Designing a minibinder for a DUF892 family protein

The target is a DUF892 family protein from Myxococcia.

Target sequence: MRKLAEKNVGRVIDLLNERLAFERTGVRLYDKMILRMRLLEDAQVERMIPKMQRYRDEEKEHEEWLEDQIRELRGDDHLPTEKSVLVLAETQGIERVIARDPRLPHDFHALLAAELADTAGWDILVRLADAFGDRVASKEFKQRLREEREHLSFVRRTVERYLKEQLTQPPSP

Starting binder: SDEDQSDDDPDVKEFIRILRGGAKALMKKFVSDPEEFKLYLINFIVNQVDEFAQAGKPISAKTSKRLLKKFLKEYEKYAAANN

Every structure and binding outcome here is a computational prediction, not a measurement.

The binder's Leu39, in helix 2, rests against target Pro102. Does L39I make predicted binding better or worse? Most likely neither. Isoleucine keeps the contact, suggesting that either greasy side chain suits the proline ring. The starting design remains the template, the best design so far, on which each round builds.

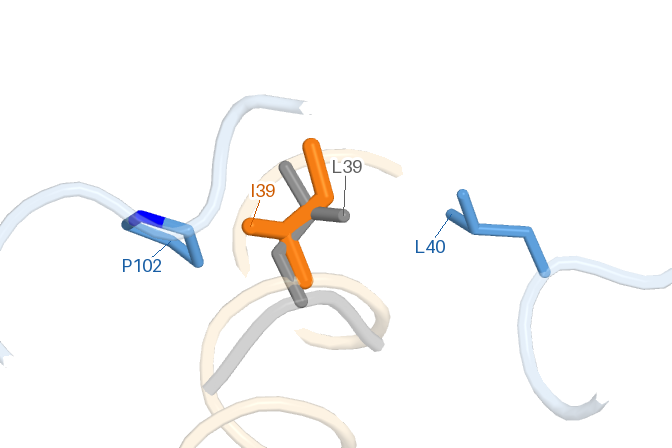
L39I beside target Leu40 and Pro102, with the old side chain gray, the new one orange and target residues blue. These views use one predicted model apiece and draw its polar contacts as dashes; the text counts only contacts that most of the models share.

Binder Asn43, also in helix 2, hydrogen-bonds to target Arg36 and the Ala99 backbone and touches Pro102. Is N43F predicted to bind more tightly? Yes, and it becomes the template. Phenylalanine gives up the hydrogen bonds and lies against target Arg100 and Pro102. The binder shifts, so that its Glu36 forms a salt bridge with target Arg103 and its Tyr40 meets Pro102. A closer fit to this loop may explain the gain.

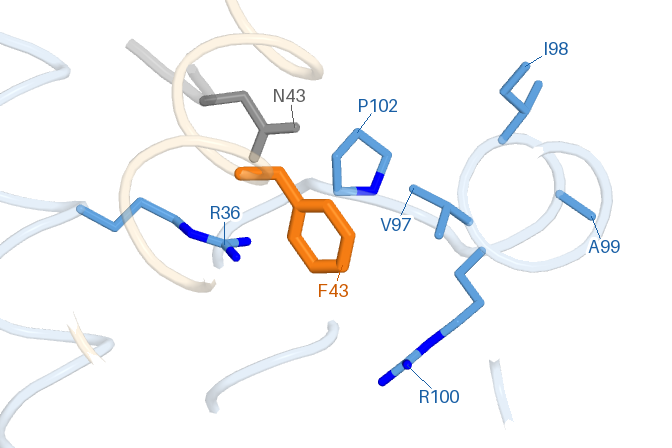
N43F near target Arg36, Ala99, Arg100 and Pro102.

Along helix 2, Glu36 pairs with target Arg103, Asn47 hydrogen-bonds to target Lys32, and Asp50 pairs with target Arg28. Which way does predicted affinity move with E36L, N47Q and D50L? Sharply downward, leaving no reliable binding position. Removing two acids that face positive charges is a plausible cause, though the changes cannot be separated.

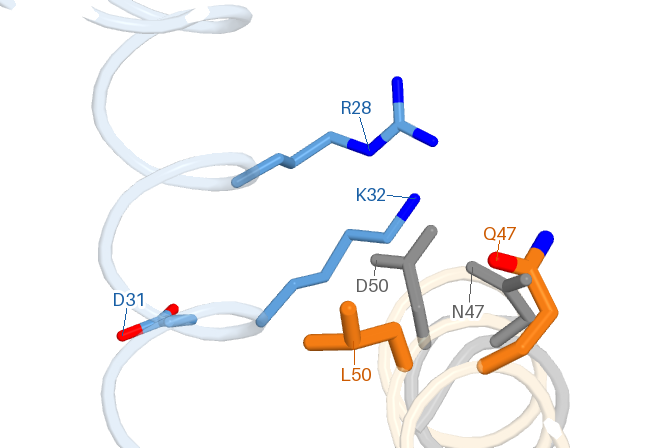
D50L and N47Q, laid onto the earlier pose, near target Arg28, Asp31 and Lys32.

Binder Phe30 makes no steady target contact, Ile42 nestles against target Arg36, Leu39 and Leu40, and Lys65 pairs with target Glu41. Do F30L, I42H and K65M help or hurt? They most likely hurt a great deal, and the binder cannot be placed with confidence. Polar histidine may suit the leucine patch poorly, but the lost charge or a disturbed fold could also matter.

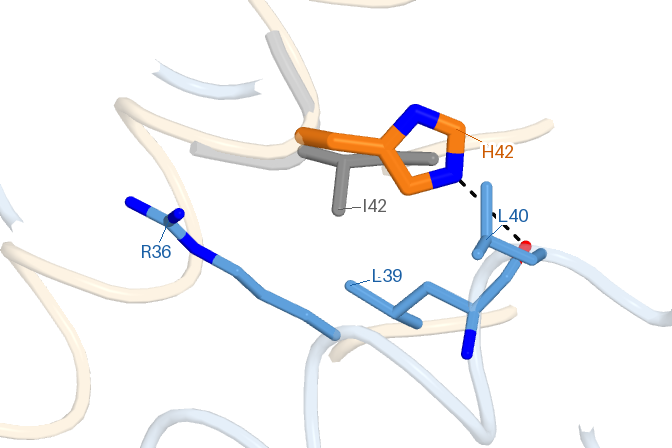
I42H near target Arg36, Leu39 and Leu40.

Lys77, in the binder's helix 3, has no steady partner on the target. Should K77A bind more tightly? No, predicted binding is weaker. Alanine makes no contact either, yet the binder shifts and loses its links to target Arg103 and Lys32. Local contacts do not explain the shift.

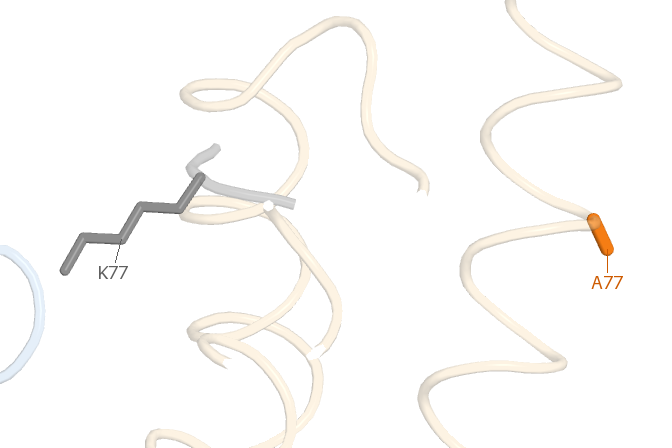
K77A, with the old binder laid onto the new pose and no target residue close enough to draw.

Neighboring Glu76 also lies off the interface. Where does E76K take the computed affinity? Far downward. The lysine finds no partner, and the binder moves, its Glu36 and Tyr40 losing the target loop. Added positive charge might be unwelcome near such a basic site, but no direct contact shows this.

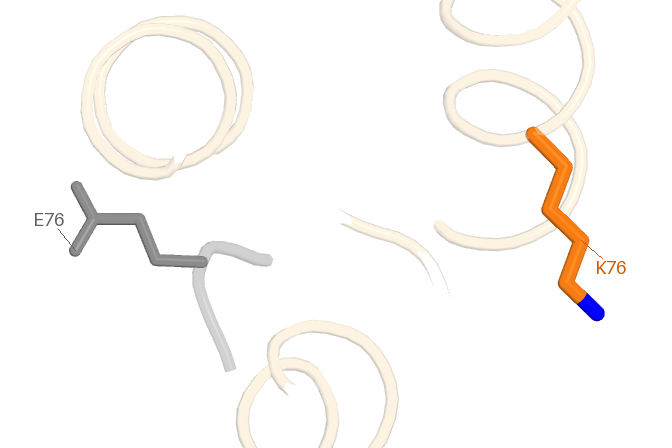
E76K, with the old binder laid onto the new pose and no target residue nearby.

In helix 2, Glu35 has no steady contact, Tyr40 touches target Pro102, and Phe43 touches target Arg100 and Pro102. Does binding improve or worsen with E35K, Y40W and F43N? It most likely worsens. Tryptophan still reaches Pro102 and Asn43 recovers its hydrogen bonds, but the binder shifts and loses its salt bridges to target Arg103 and Glu41. No single change can be blamed.

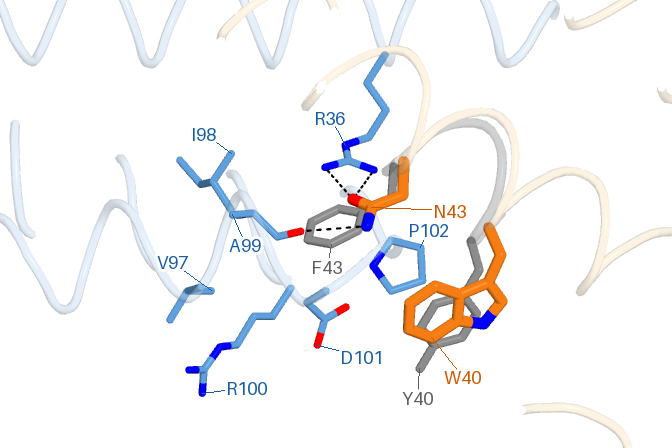
F43N and Y40W near target Arg36, Ala99 and Pro102.

Binder Ile16 and Glu51 make no steady target contact in the template, while Phe43 leans on target Arg100 and Pro102. Do I16T, F43N and E51K tighten predicted binding? Yes, and all three are carried into the new template. Asn43 again bonds to target Arg36 and the Ala99 backbone, binder Asn47 joins it at that backbone, and binder Leu39 regains Pro102. Thr16 and Lys51 have no steady partners. Since the starting design also has Asn43, one or both probably help indirectly.

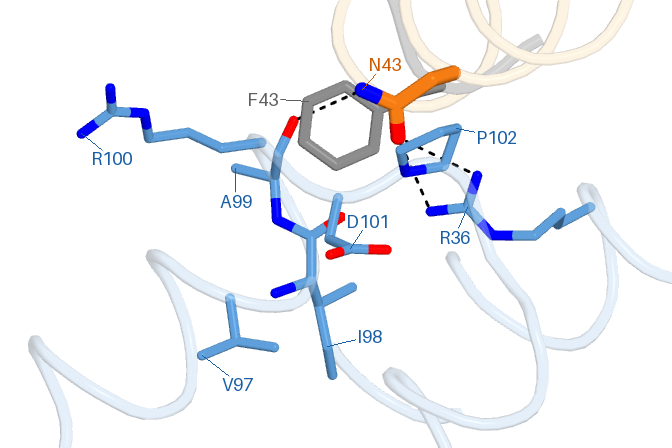
F43N near target Arg36, Ala99 and Pro102.

Binder Glu36 pairs with target Arg103, Val46 sits against target Lys32, Leu35 and Arg36, and Leu68 covers target Leu39. Which direction does predicted affinity take with E36Y, V46G and L68A? Steeply downward, with no dependable pose. Together the changes remove a charge and shrink two hydrophobic side chains, and glycine may also loosen helix 2.

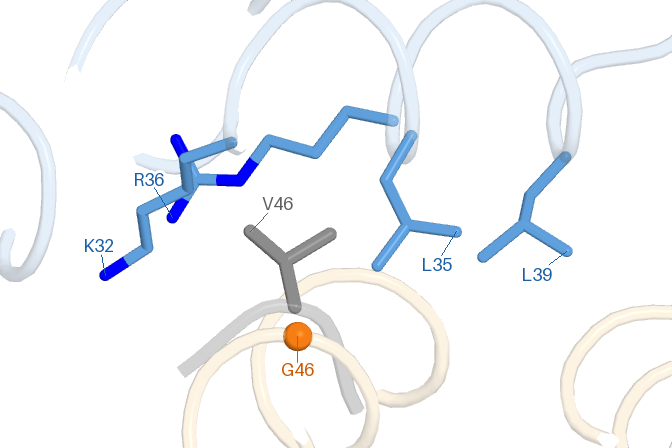
V46G near target Lys32, Leu35, Arg36 and Leu39.

Leu72, in the binder's helix 3, makes no steady target contact. Is L72E better or worse for binding? Most likely neither, so the template stays. Glutamate also stays clear of the target, which may be why it is tolerated.

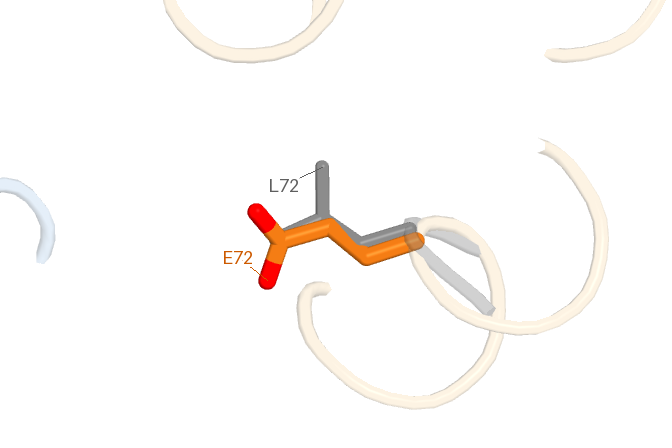
L72E, with no target residue close enough to draw.

Binder Glu36 pairs with target Arg103, Asn47 bonds to target Lys32 and the Ala99 backbone, and Asp50 bridges target Arg28 and Lys32. Are E36Y, N47V and D50Y expected to strengthen binding? No, it is far weaker, and no convincing pose emerges. As in the earlier round at these positions, the loss of both acids may leave the target's positive charges unmatched. Valine also lacks asparagine's hydrogen-bonding amide.

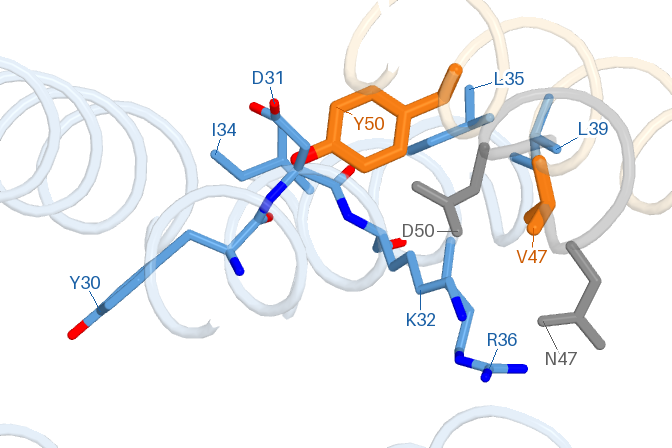
D50Y and N47V, laid onto the earlier pose, near target Asp31, Lys32 and Leu35.

Binder Val49 touches target Leu35, Ala61 grazes target Leu35, Arg38 and Leu39, and Ser64 meets target Leu39. How does modelled affinity move with V49L, A61V and S64T? Downward. Leu49 and Thr64 keep their partners and Val61 presses on Arg38, but binder Ile45 loses target Leu39 and Asn47 no longer rests against Ala99. Three larger side chains may together crowd a snug surface.

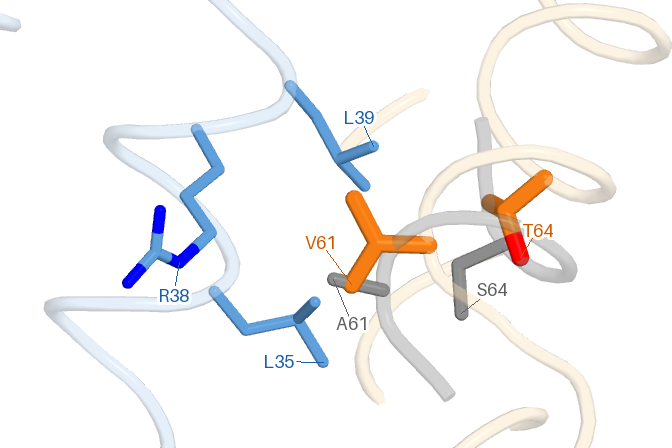
A61V and S64T near target Leu35, Arg38 and Leu39.

Lys38, in the binder's helix 2, only brushes target Leu40. Does K38N leave binding better or worse? Much worse, most likely. Asparagine has no steady contact, and the shifted binder loses the Arg103 salt bridge. So light a touch hardly explains the drop, though asparagine's weaker preference for helices might contribute.

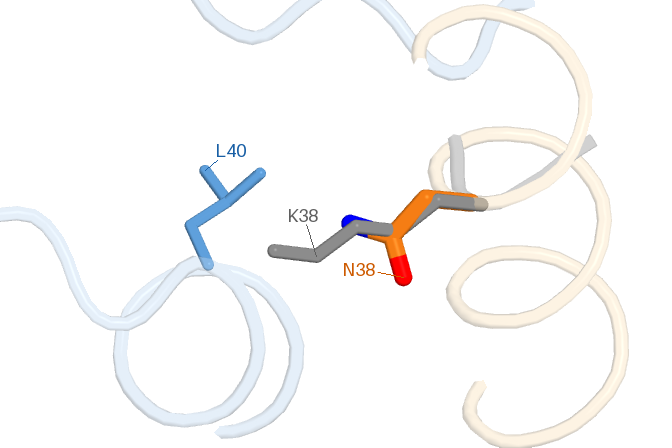
K38N beside target Leu40.

Binder Asn43 bonds to target Arg36 and the Ala99 backbone and touches Pro102. Does N43Q bind more tightly in the prediction? No, binding is essentially unchanged, and the template keeps asparagine. Glutamine lies along target Ala99, Arg100 and Pro102 and bonds to the Asp101 backbone, apparently an even trade.

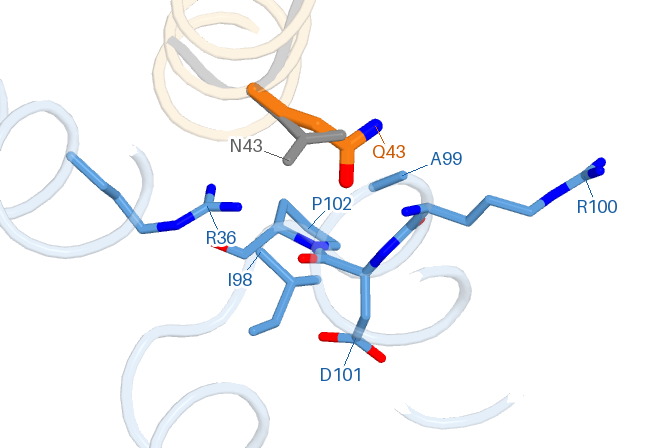
N43Q near target Arg36, Ala99, Asp101 and Pro102.

Binder Val46 contacts target Lys32, Leu35 and Arg36, Lys65 lies against target Arg38 and Leu39, and Lys69 skims target Glu41. Which way do V46I, K65R and K69N move predicted affinity? It stays about level, so none is kept. Isoleucine holds the same partners, arginine bonds to the Arg38 backbone and pairs with Glu41, and Asn69 makes no steady contact. The first two preserve side-chain character, which may explain the tolerance.

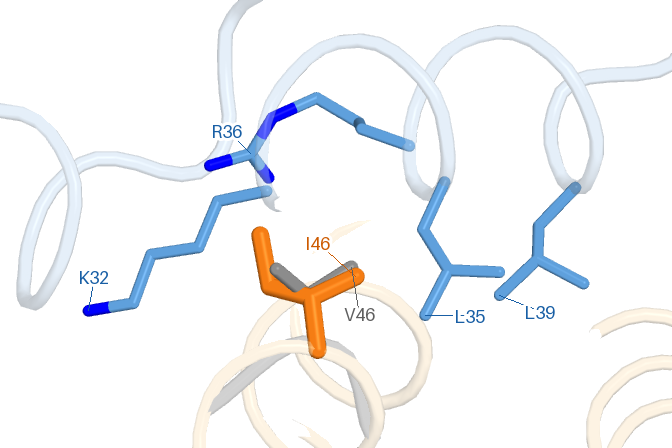
V46I near target Lys32, Leu35, Arg36 and Leu39.

Asn47, within the binder's helix 2, bonds to target Lys32 and the Ala99 backbone. Does N47P improve or worsen binding? It most likely worsens it greatly. Proline makes neither bond, the binder shifts, and its Asn43 also loses the Ala99 backbone. Proline probably distorts the helix as well as removing the amide.

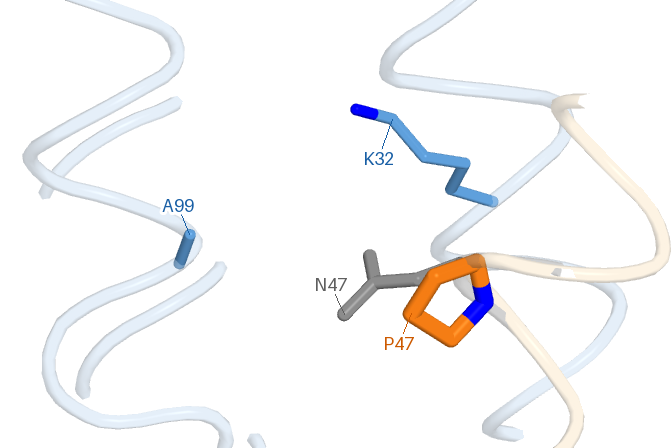
N47P near target Lys32 and Ala99.

Binder Glu36 forms a salt bridge with target Arg103. Is E36R predicted to bind more tightly? No, far more weakly. The new arginine finds no partner, and as the binder moves, its Tyr40 leaves target Pro102 and its Ser64 and Leu68 leave target Leu39. Repulsion may add to the damage, but every variant replacing Glu36 fares badly, pointing to the lost salt bridge.

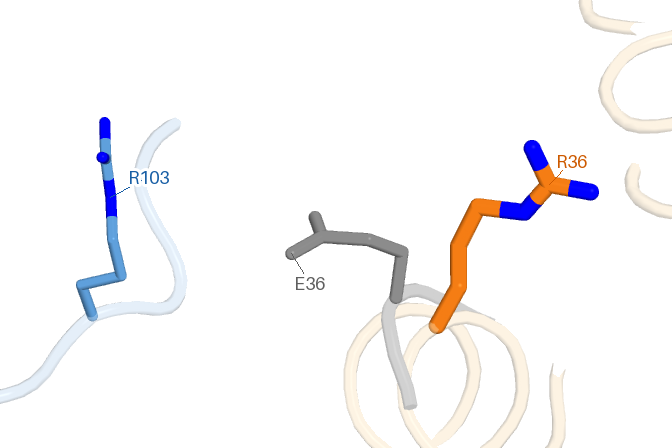
E36R near target Arg103.

The best design comes from the I16T, F43N and E51K round. It differs from the start only by I16T and E51K, yet is predicted to bind far better.

Final binder: SDEDQSDDDPDVKEFTRILRGGAKALMKKFVSDPEEFKLYLINFIVNQVDKFAQAGKPISAKTSKRLLKKFLKEYEKYAAANN

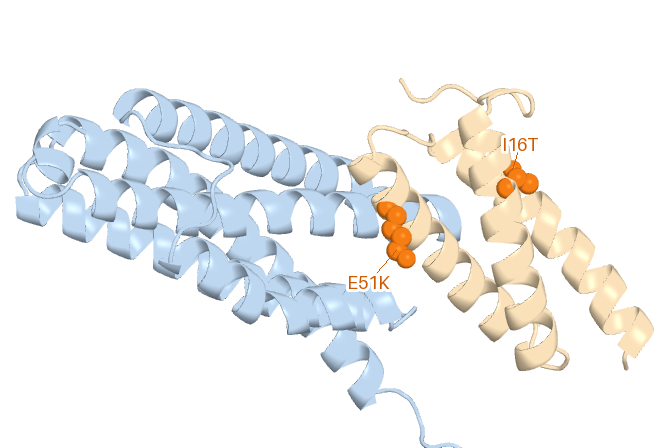
The final complex, with the target pale blue, the binder pale orange and side chains that differ from the start as orange spheres.

For this target, the predictions favor a binder whose helix 2 offers acids at both ends of its contact face: Glu36 for target Arg103, and Asp50 for target Arg28 and Lys32, although Asp50 is never changed alone. Between them, they favor Asn47 and either Asn43 or Gln43 to hydrogen-bond with the target's loop region, while leucine or isoleucine at 39 and Tyr40 cover target Pro102.

They also favor moderately sized hydrophobic side chains at binder positions 42, 45, 46, 49 and 68 against the patch of target Leu35, Leu39 and Leu40, flanked by Ser64 and lysine or arginine at 65. They argue against losing the acids, putting proline or glycine in helix 2, and enlarging positions 49, 61 and 64 together. Binder Lys38, Glu76 and Lys77 appear worth keeping too, despite having little or no contact with the target.